# Designing a minibinder for the type II toxin-antitoxin system HicB family antitoxin

Target sequence: MKKYYYPAVFQPEEVGYSVWLADINGAISQGDTLEEAIENIKDVLGLYVEDAQERKSELPKASDPADIVLEKDQVVSLIEFDLVEYHNKHRGL

Starting binder, 73 residues: MKRTSFEKVFEMFIGMLRFVRIVGNIDDYEILVKKVEEIIKHEKEDDPEGRRKIFRIFDEVAEELKEKIRKRA

Folding the sequences together gives this model.
Amino acid sequence: MKKYYYPAVFQPEEVGYSVWLADINGAISQGDTLEEAIENIKDVLGLYVEDAQERKSELPKASDPADIVLEKDQVVSLIEFDLVEYHNKHRGL
Amino acid sequence: MKRTSFEKVFEMFIGMLRFVRIVGNIDDYEILVKKVEEIIKHEKEDDPEGRRKIFRIFDEVAEELKEKIRKRA
């Protein structure tokens, strides 16, 4: 399977959002818009996926978004990561 | 074609710096930059051990920054 789905938590900021993956502790980013934050956290997820493939290990199992405890004003959304699309983006094609 | 270890680390580092800019302060920037620079300086570019050290730094910093968000009221 070449597609991965992980829930991301979005925290509104004065401008844009802070964002992190619920299941991958070091996977954090931000964006000045929602779209930018989504794209940036997808790039971060891609780095973790690629690292896991190089080490022949598995990433943590994705949580159910309904089980994620949110603070005030936070939102959760699933992030789709397409491994094929990621590799095409980073090959300079 | 694979990305170099340096390119991977750099992209993770940029994401972390963006987060520190929003919720951290200038001292957090300086500490993070220094830690990552020391690892890169002393590790081979394609060394998984160096990359794991950087991931551990990111885990620690990420946890601290998320806690700062929780404490903002």
């Amino acid at each position: 399977m070449k597609k991965y789905y992980y829930p991301a938590v979005f925290q509104p900021e004065e401008v844009g959002y802070s964002v992190w993956l619920a299941d991958i502790n070091g996977a954090i980013s931000q964006g000045d818009t929602l779209e930018e934050a989504i794209e940036n956290i997808k790039d971060v997820l891609g780095l973790y996926v690629e690292d896991a493939q190089e080490r022949k290990s598995e990433l943590p199992k994705a949580s159910d978004p309904a089980d994620i405890v949110l603070e005030k004003d936070q939102v959760v959304s699933l992030i789709e990561f397409d491994l094929v699309e990621y590799h095409n983006k980073h090959r300079g094609l | 074609m694979k990305r170099t270890s340096f390119e991977k680390v750099f992209e993770m580092f940029i994401g972390m710096l963006r987060f520190v800019r929003i919720v951290g302060n200038i001292d957090d920037y300086e500490i993070l930059v220094k830690k990552v620079e020391e690892i890169i300086k002393h590790e081979k570019e394609d060394d998984p051990e160096g990359r794991r050290k950087i991931f551990r730094i990111f885990d620690e910093v990420a946890e601290e920054l998320k806690e700062k968000i929780r404490k903002r009221a």

All structures and outcomes here are model predictions, with nothing measured experimentally.

## Round 1: E11→I and K66→V

Do the binder substitutions E11→I and K66→V tend to improve or spoil binding?

Result: They are predicted to spoil it badly, and the starting design remains the current lead. Binder E11, in helix 1, has no steady contact, but K66, in helix 3, lies against target W20 and hydrogen-bonds to target N25. Valine cannot form those side-chain bonds, which may matter, though the variant has no reliable pose to inspect.

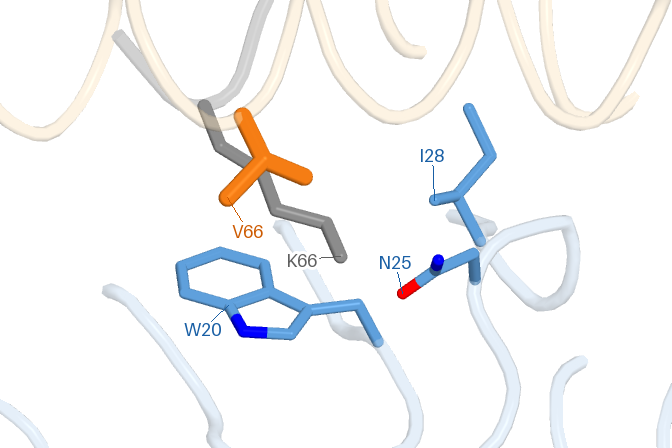
K66→V near target W20, N25 and I28, with the old side chain gray, the new one orange and target residues blue. Each close-up shows one of several predicted models, with close polar atoms joined by dashes; the text counts only contacts that most of the models share.

## Round 2: I22→K and R52→H

Do I22→K and R52→H strengthen the binder's hold?

Result: Yes, predicted binding strengthens, and both are carried forward. In helix 1, isoleucine only rests against target Q30. Lysine adds a salt bridge to target D32 and hydrogen bonds to Q30 and the V15 backbone, suggesting that this polar patch suits a long, positive side chain. Binder H52 also hydrogen-bonds to target R55, which arginine only grazes, so the credit may be shared.

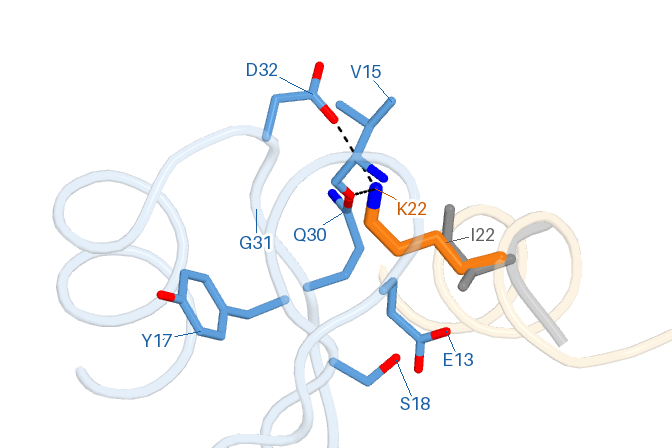
I22→K with target E13, V15, Q30 and D32.

## Round 3: H52→E, K66→H and R72→H

What's the verdict on H52→E, K66→H and R72→H?

Result: Unfavourable, with far weaker predicted binding. All three replaced residues make polar contacts: H52 with target R55, K66 with the target N25 backbone, and R72 with target E13. No dependable pose emerges to show which change matters most.

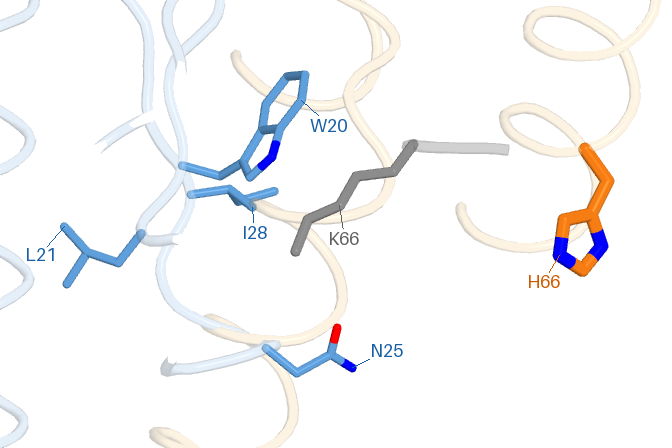
K66→H near target W20 and N25, with the variant overlaid on the earlier pose.

## Round 4: H52→R, K66→A and I69→L

Gain, loss or wash for H52→R, K66→A and I69→L?

Result: A large predicted loss. Arginine returns opposite target R55, a like charge, while alanine removes most of the side chain lying on target W20. Leucine reshapes a neighbouring contact with target Q11 and W20. The pose is uncertain, so these remain possible causes only.

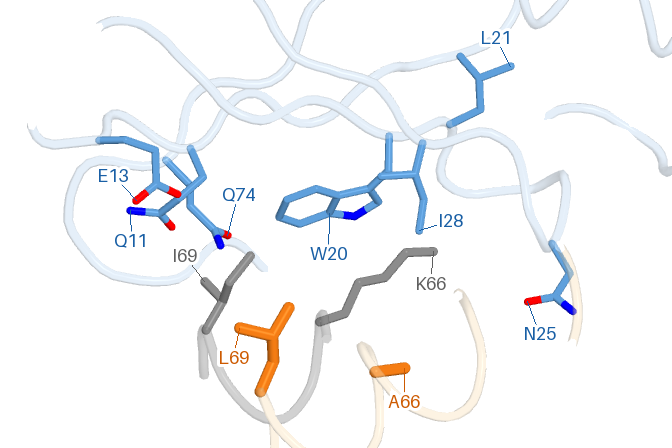
I69→L and K66→A near target Q11, W20 and N25.

## Round 5: F58→W and D59→N

What would you expect F58→W and D59→N to do to binding?

Result: Probably weaken it greatly. In helix 3, binder F58 brushes target G26 and D59 hydrogen-bonds to that glycine's backbone. A larger ring might crowd the loop, and asparagine alters charge and hydrogen bonding, but the model cannot place this variant reliably.

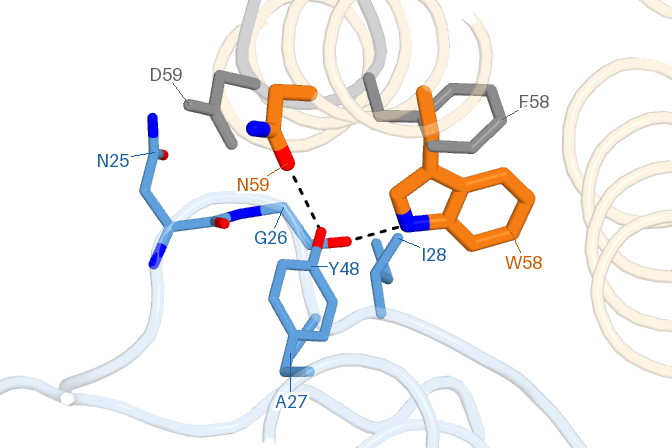
D59→N and F58→W near target N25, G26 and Y48.

## Round 6: F58→L and K66→F

Weaker or stronger: the binder with F58→L and K66→F?

Result: Much weaker in the prediction, with no trustworthy pose. Leucine trims a slight contact with target G26. Phenylalanine could in principle stack on target W20, but cannot reproduce lysine's hydrogen bond to the target N25 backbone. Every K66 replacement so far comes with other substitutions, so its role remains an inference.

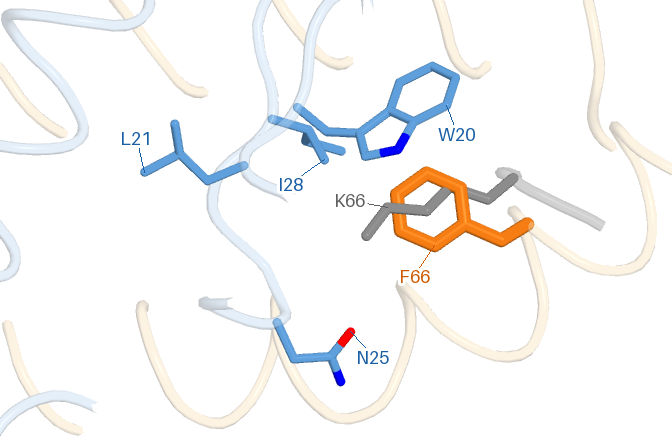
K66→F near target W20, N25 and I28.

## Round 7: G15→A and E63→L

Do G15→A and E63→L tend to improve or spoil binding?

Result: They are predicted to improve it, and both join the current lead. Alanine, which favours helices more than glycine does, lightly touches target I28 and V44. Leucine settles against target N25, which glutamate only skims. A closer fit may explain the gain. Elsewhere, binder K8 gains a salt bridge to target E54, and binder E11 meets target L47 while sitting near the like-charged D43.

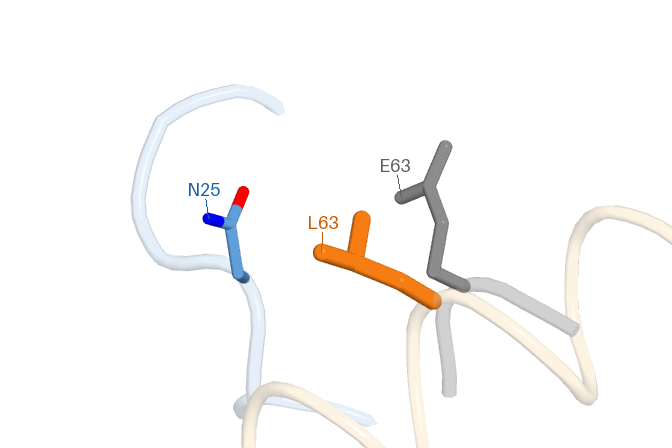
E63→L beside target N25.

## Round 8: E11→I and P48→A

Do E11→I and P48→A strengthen the binder's hold?

Result: No, predicted binding gets weaker. Isoleucine keeps the contact with target L47 and removes the negative charge near D43, while binder A48, in helix 3, just reaches target E54 and R55. These local changes do not explain the setback, although binder R3 also loses its hydrogen bond to target Y86.

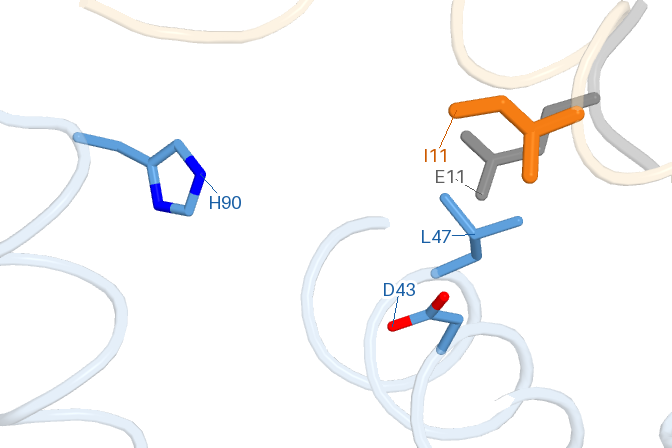
E11→I near target D43, L47 and H90.

## Round 9: A15→F and R56→H

What's the verdict on A15→F and R56→H?

Result: Unfavourable, as modelled binding weakens. Phenylalanine presses against target N40, D43, V44 and L47, yet the added contact brings no net benefit, perhaps because the space better suits a small residue. Binder position 56 also loses a faint contact with target Y48, and binder V23 leaves target E13.

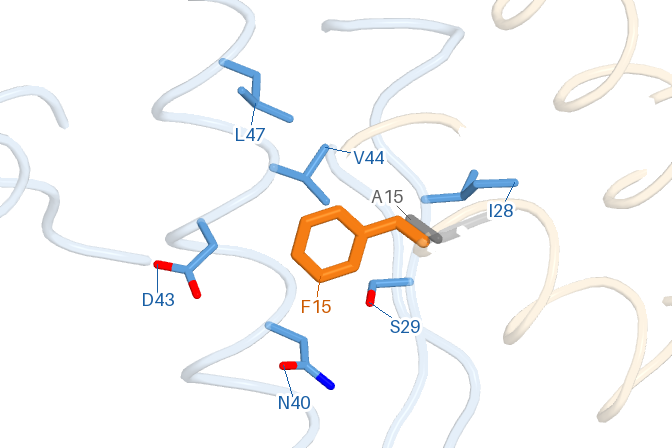
A15→F among target I28, N40, D43, V44 and L47.

## Round 10: E11→I, F55→L and K68→V

Gain, loss or wash for E11→I, F55→L and K68→V?

Result: A large predicted loss. Binder L55, in helix 3, keeps phenylalanine's contacts with target Y48 and D51, but both it and I11 lose touch with target L47. Position 68 has no steady contact either way. Binder F19, K22 and D59 also shed contacts, suggesting a broadly looser fit.

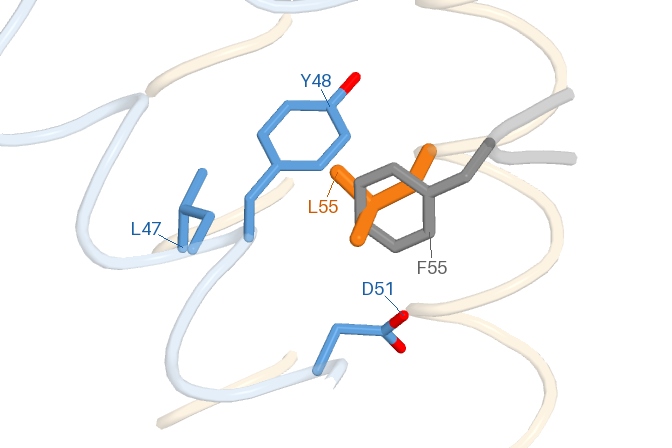
F55→L near target L47, Y48 and D51.

## Round 11: K8→I, E11→I and F55→L

What would you expect K8→I, E11→I and F55→L to do to binding?

Result: Probably strengthen it, and all three are kept. This time binder I11 and L55 both lie against the hydrophobic target L47, and binder H52 gains contact with target D51. I8 makes no steady contact and gives up lysine's salt bridges to target E50 and E54, while binder K66 loses its backbone hydrogen bond, so those bonds appear dispensable here. The contrast with round 10 suggests that I11 and L55 depend on the substitutions accompanying them.

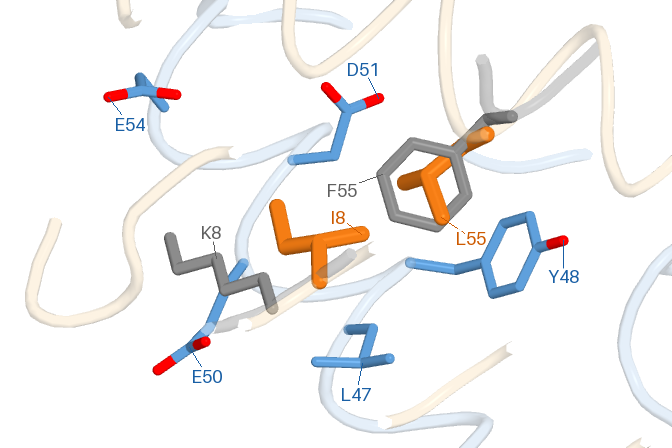
F55→L and K8→I near target L47, Y48, E50, D51 and E54.

## Round 12: K22→F, R51→M and D59→M

Weaker or stronger: the binder with K22→F, R51→M and D59→M?

Result: Far weaker by prediction, and the pose shifts. Binder F22 retains none of lysine's network around target Q30 and D32. M51 loses the salt bridge to target E54, and M59 loses hydrogen bonds to target G26 and Y48. Together, these sites seem to need polar groups that hydrophobic side chains cannot supply.

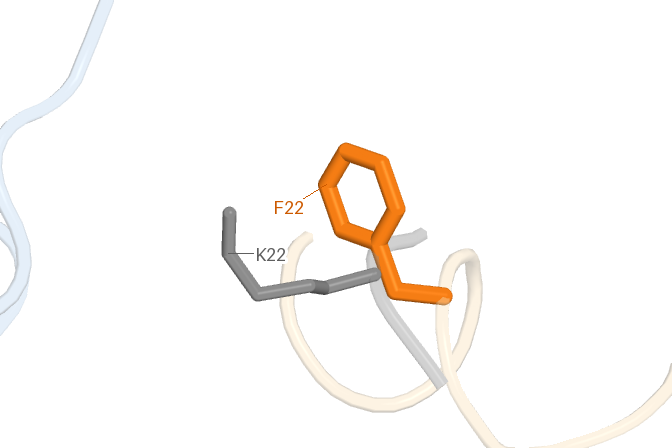
K22→F, with the old binder overlaid on the new pose and no target residue close enough to draw.

## Round 13: K2→V, M16→F and P48→A

Do K2→V, M16→F and P48→A tend to improve or spoil binding?

Result: They are predicted to improve it, giving a new current lead. In the binder's N-terminal loop, K2 has no steady partner, whereas valine nestles against target E50, Y86, H87 and H90 and makes a backbone hydrogen bond to E50. Binder F16 keeps methionine's contact with target I28 and adds G26, while A48, like proline, touches target E54. Broader packing is a plausible cause, though no substitution is isolated.

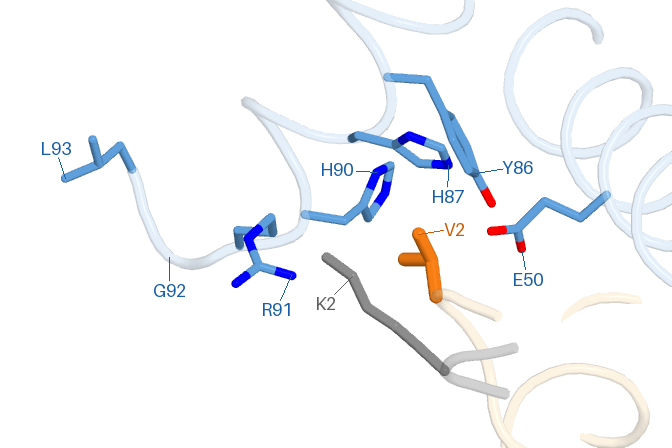
K2→V with target E50, Y86, H87 and H90.

## Round 14: R3→K and K66→Q

Do R3→K and K66→Q strengthen the binder's hold?

Result: No, computed binding gets weaker. Binder K3 keeps the salt bridge to target D43 and hydrogen-bonds to N40, but lacks arginine's contacts with target L47 and H90. Binder Q66 lets go of target W20 and N25. Either shorter side chain could contribute.

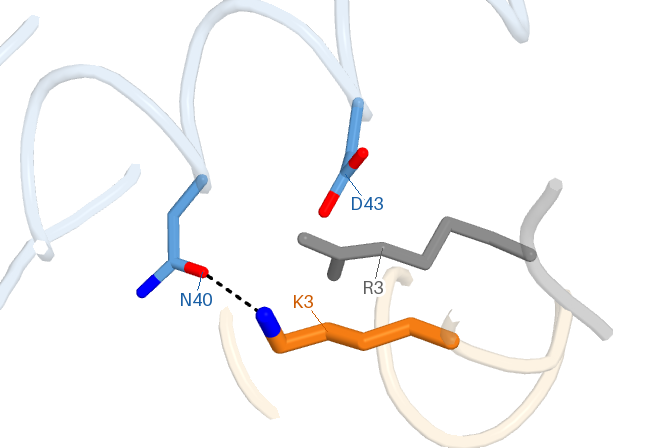
R3→K near target N40 and D43, with the old binder overlaid on the new pose.

## Round 15: R3→K, I14→G and L65→A

What's the verdict on R3→K, I14→G and L65→A?

Result: Very unfavourable for predicted binding. Binder K3 touches target L47 and hydrogen-bonds to Y86, but loses D43 and H90. Binder I14 has no steady target contact and L65 only grazes target I28, so shrinking them may undermine the binder's own helices. Consistent with that, binder F16 lifts off target G26 and I28.

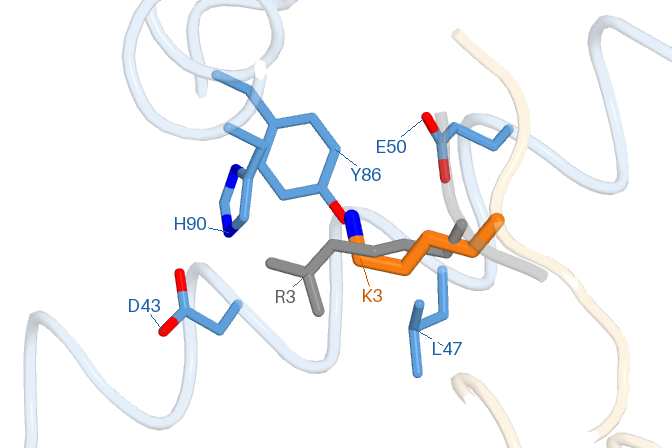
R3→K near target D43, L47, Y86 and H90.

## Round 16: R18→Y, K22→N and F58→V

Gain, loss or wash for R18→Y, K22→N and F58→V?

Result: A large predicted loss, with a shifted pose. Binder Y18 still meets target Q30 and N22 faintly touches target E13, but both salt bridges to target D32 vanish, suggesting that positive charge matters here. Binder V58 rests on target G26, while binder R3, I11 and M12 all leave target L47.

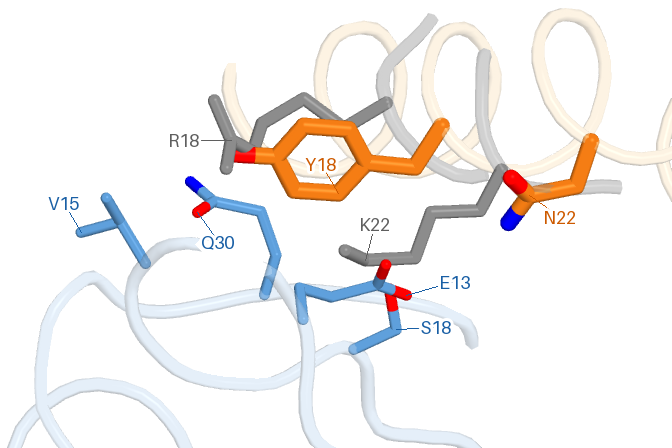
K22→N and R18→Y near target E13, V15 and Q30, with the old binder overlaid on the new pose.

## Round 17: M1→S, R3→K and K66→Q

What would you expect M1→S, R3→K and K66→Q to do to binding?

Result: Probably little, and the current lead stays. Serine loosens methionine's contact with target E50 and E54, and binder Q66 only brushes target W20 and N25. Binder K3 trades target D43 and H90 for a salt bridge to E50 and a hydrogen bond to Y86. Only M1→S separates this from round 14, so serine may help lysine find compensating partners.

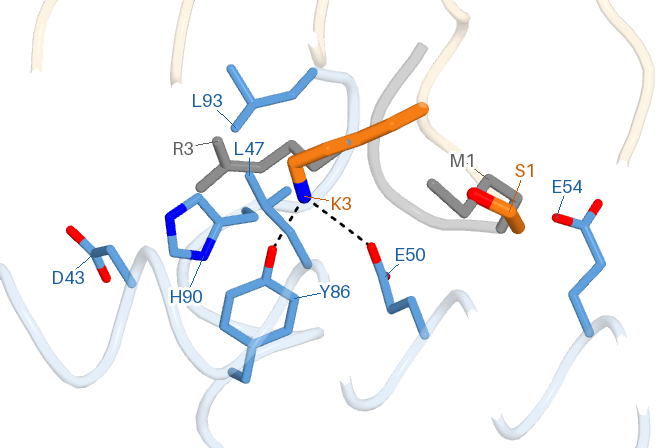
R3→K and M1→S near target D43, E50, E54, Y86 and H90.

## What does this target want from a binder?

The best design comes from round 13 and combines the substitutions of rounds 2, 7, 11 and 13. It is predicted to bind far better than the start, with a confidently modelled interface.

Final binder: MVRTSFEIVFIMFIAFLRFVRKVGNIDDYEILVKKVEEIIKHEKEDDAEGRHKILRIFDEVALELKEKIRKRA

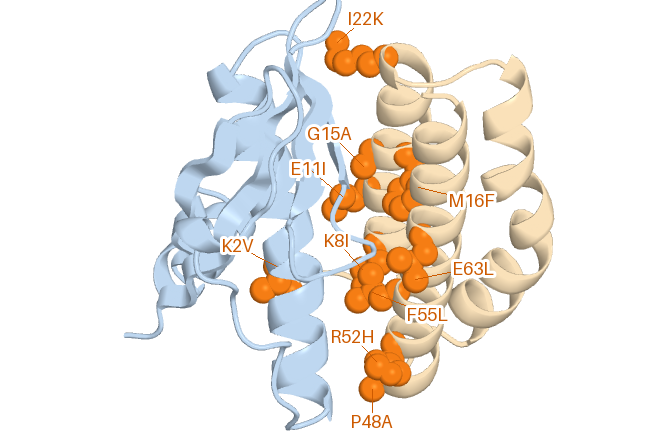
The final complex, with the target pale blue, the binder pale orange and side chains that differ from the start as orange spheres.

The predictions favour a hydrophobic centre, with binder I8, I11, M12 and L55 covering target L47 and Y48, and aromatic F16 and F19 on target I28 beside a small A15. Binder V2 extends the packing to target Y86, H87 and H90, and L63 rests on target N25.

Around that centre, they favour long, positive side chains facing acidic ones: binder R18 and K22 at target D32, R3 at target D43, and R51 at target E54. Hydrogen bonds come from binder H52 to target D51, D59 to target G26 and Y48, and K66 to the target N25 backbone. Lysine is the safest choice at 66, though glutamine is tolerated in one combination.

The predictions discourage uncharged replacements at binder positions 18, 22 and 51, bulk at 15, losing the aspartate at 59, and stripping down I14 and L65. Because substitutions are tested in groups, these preferences apply most firmly to combinations.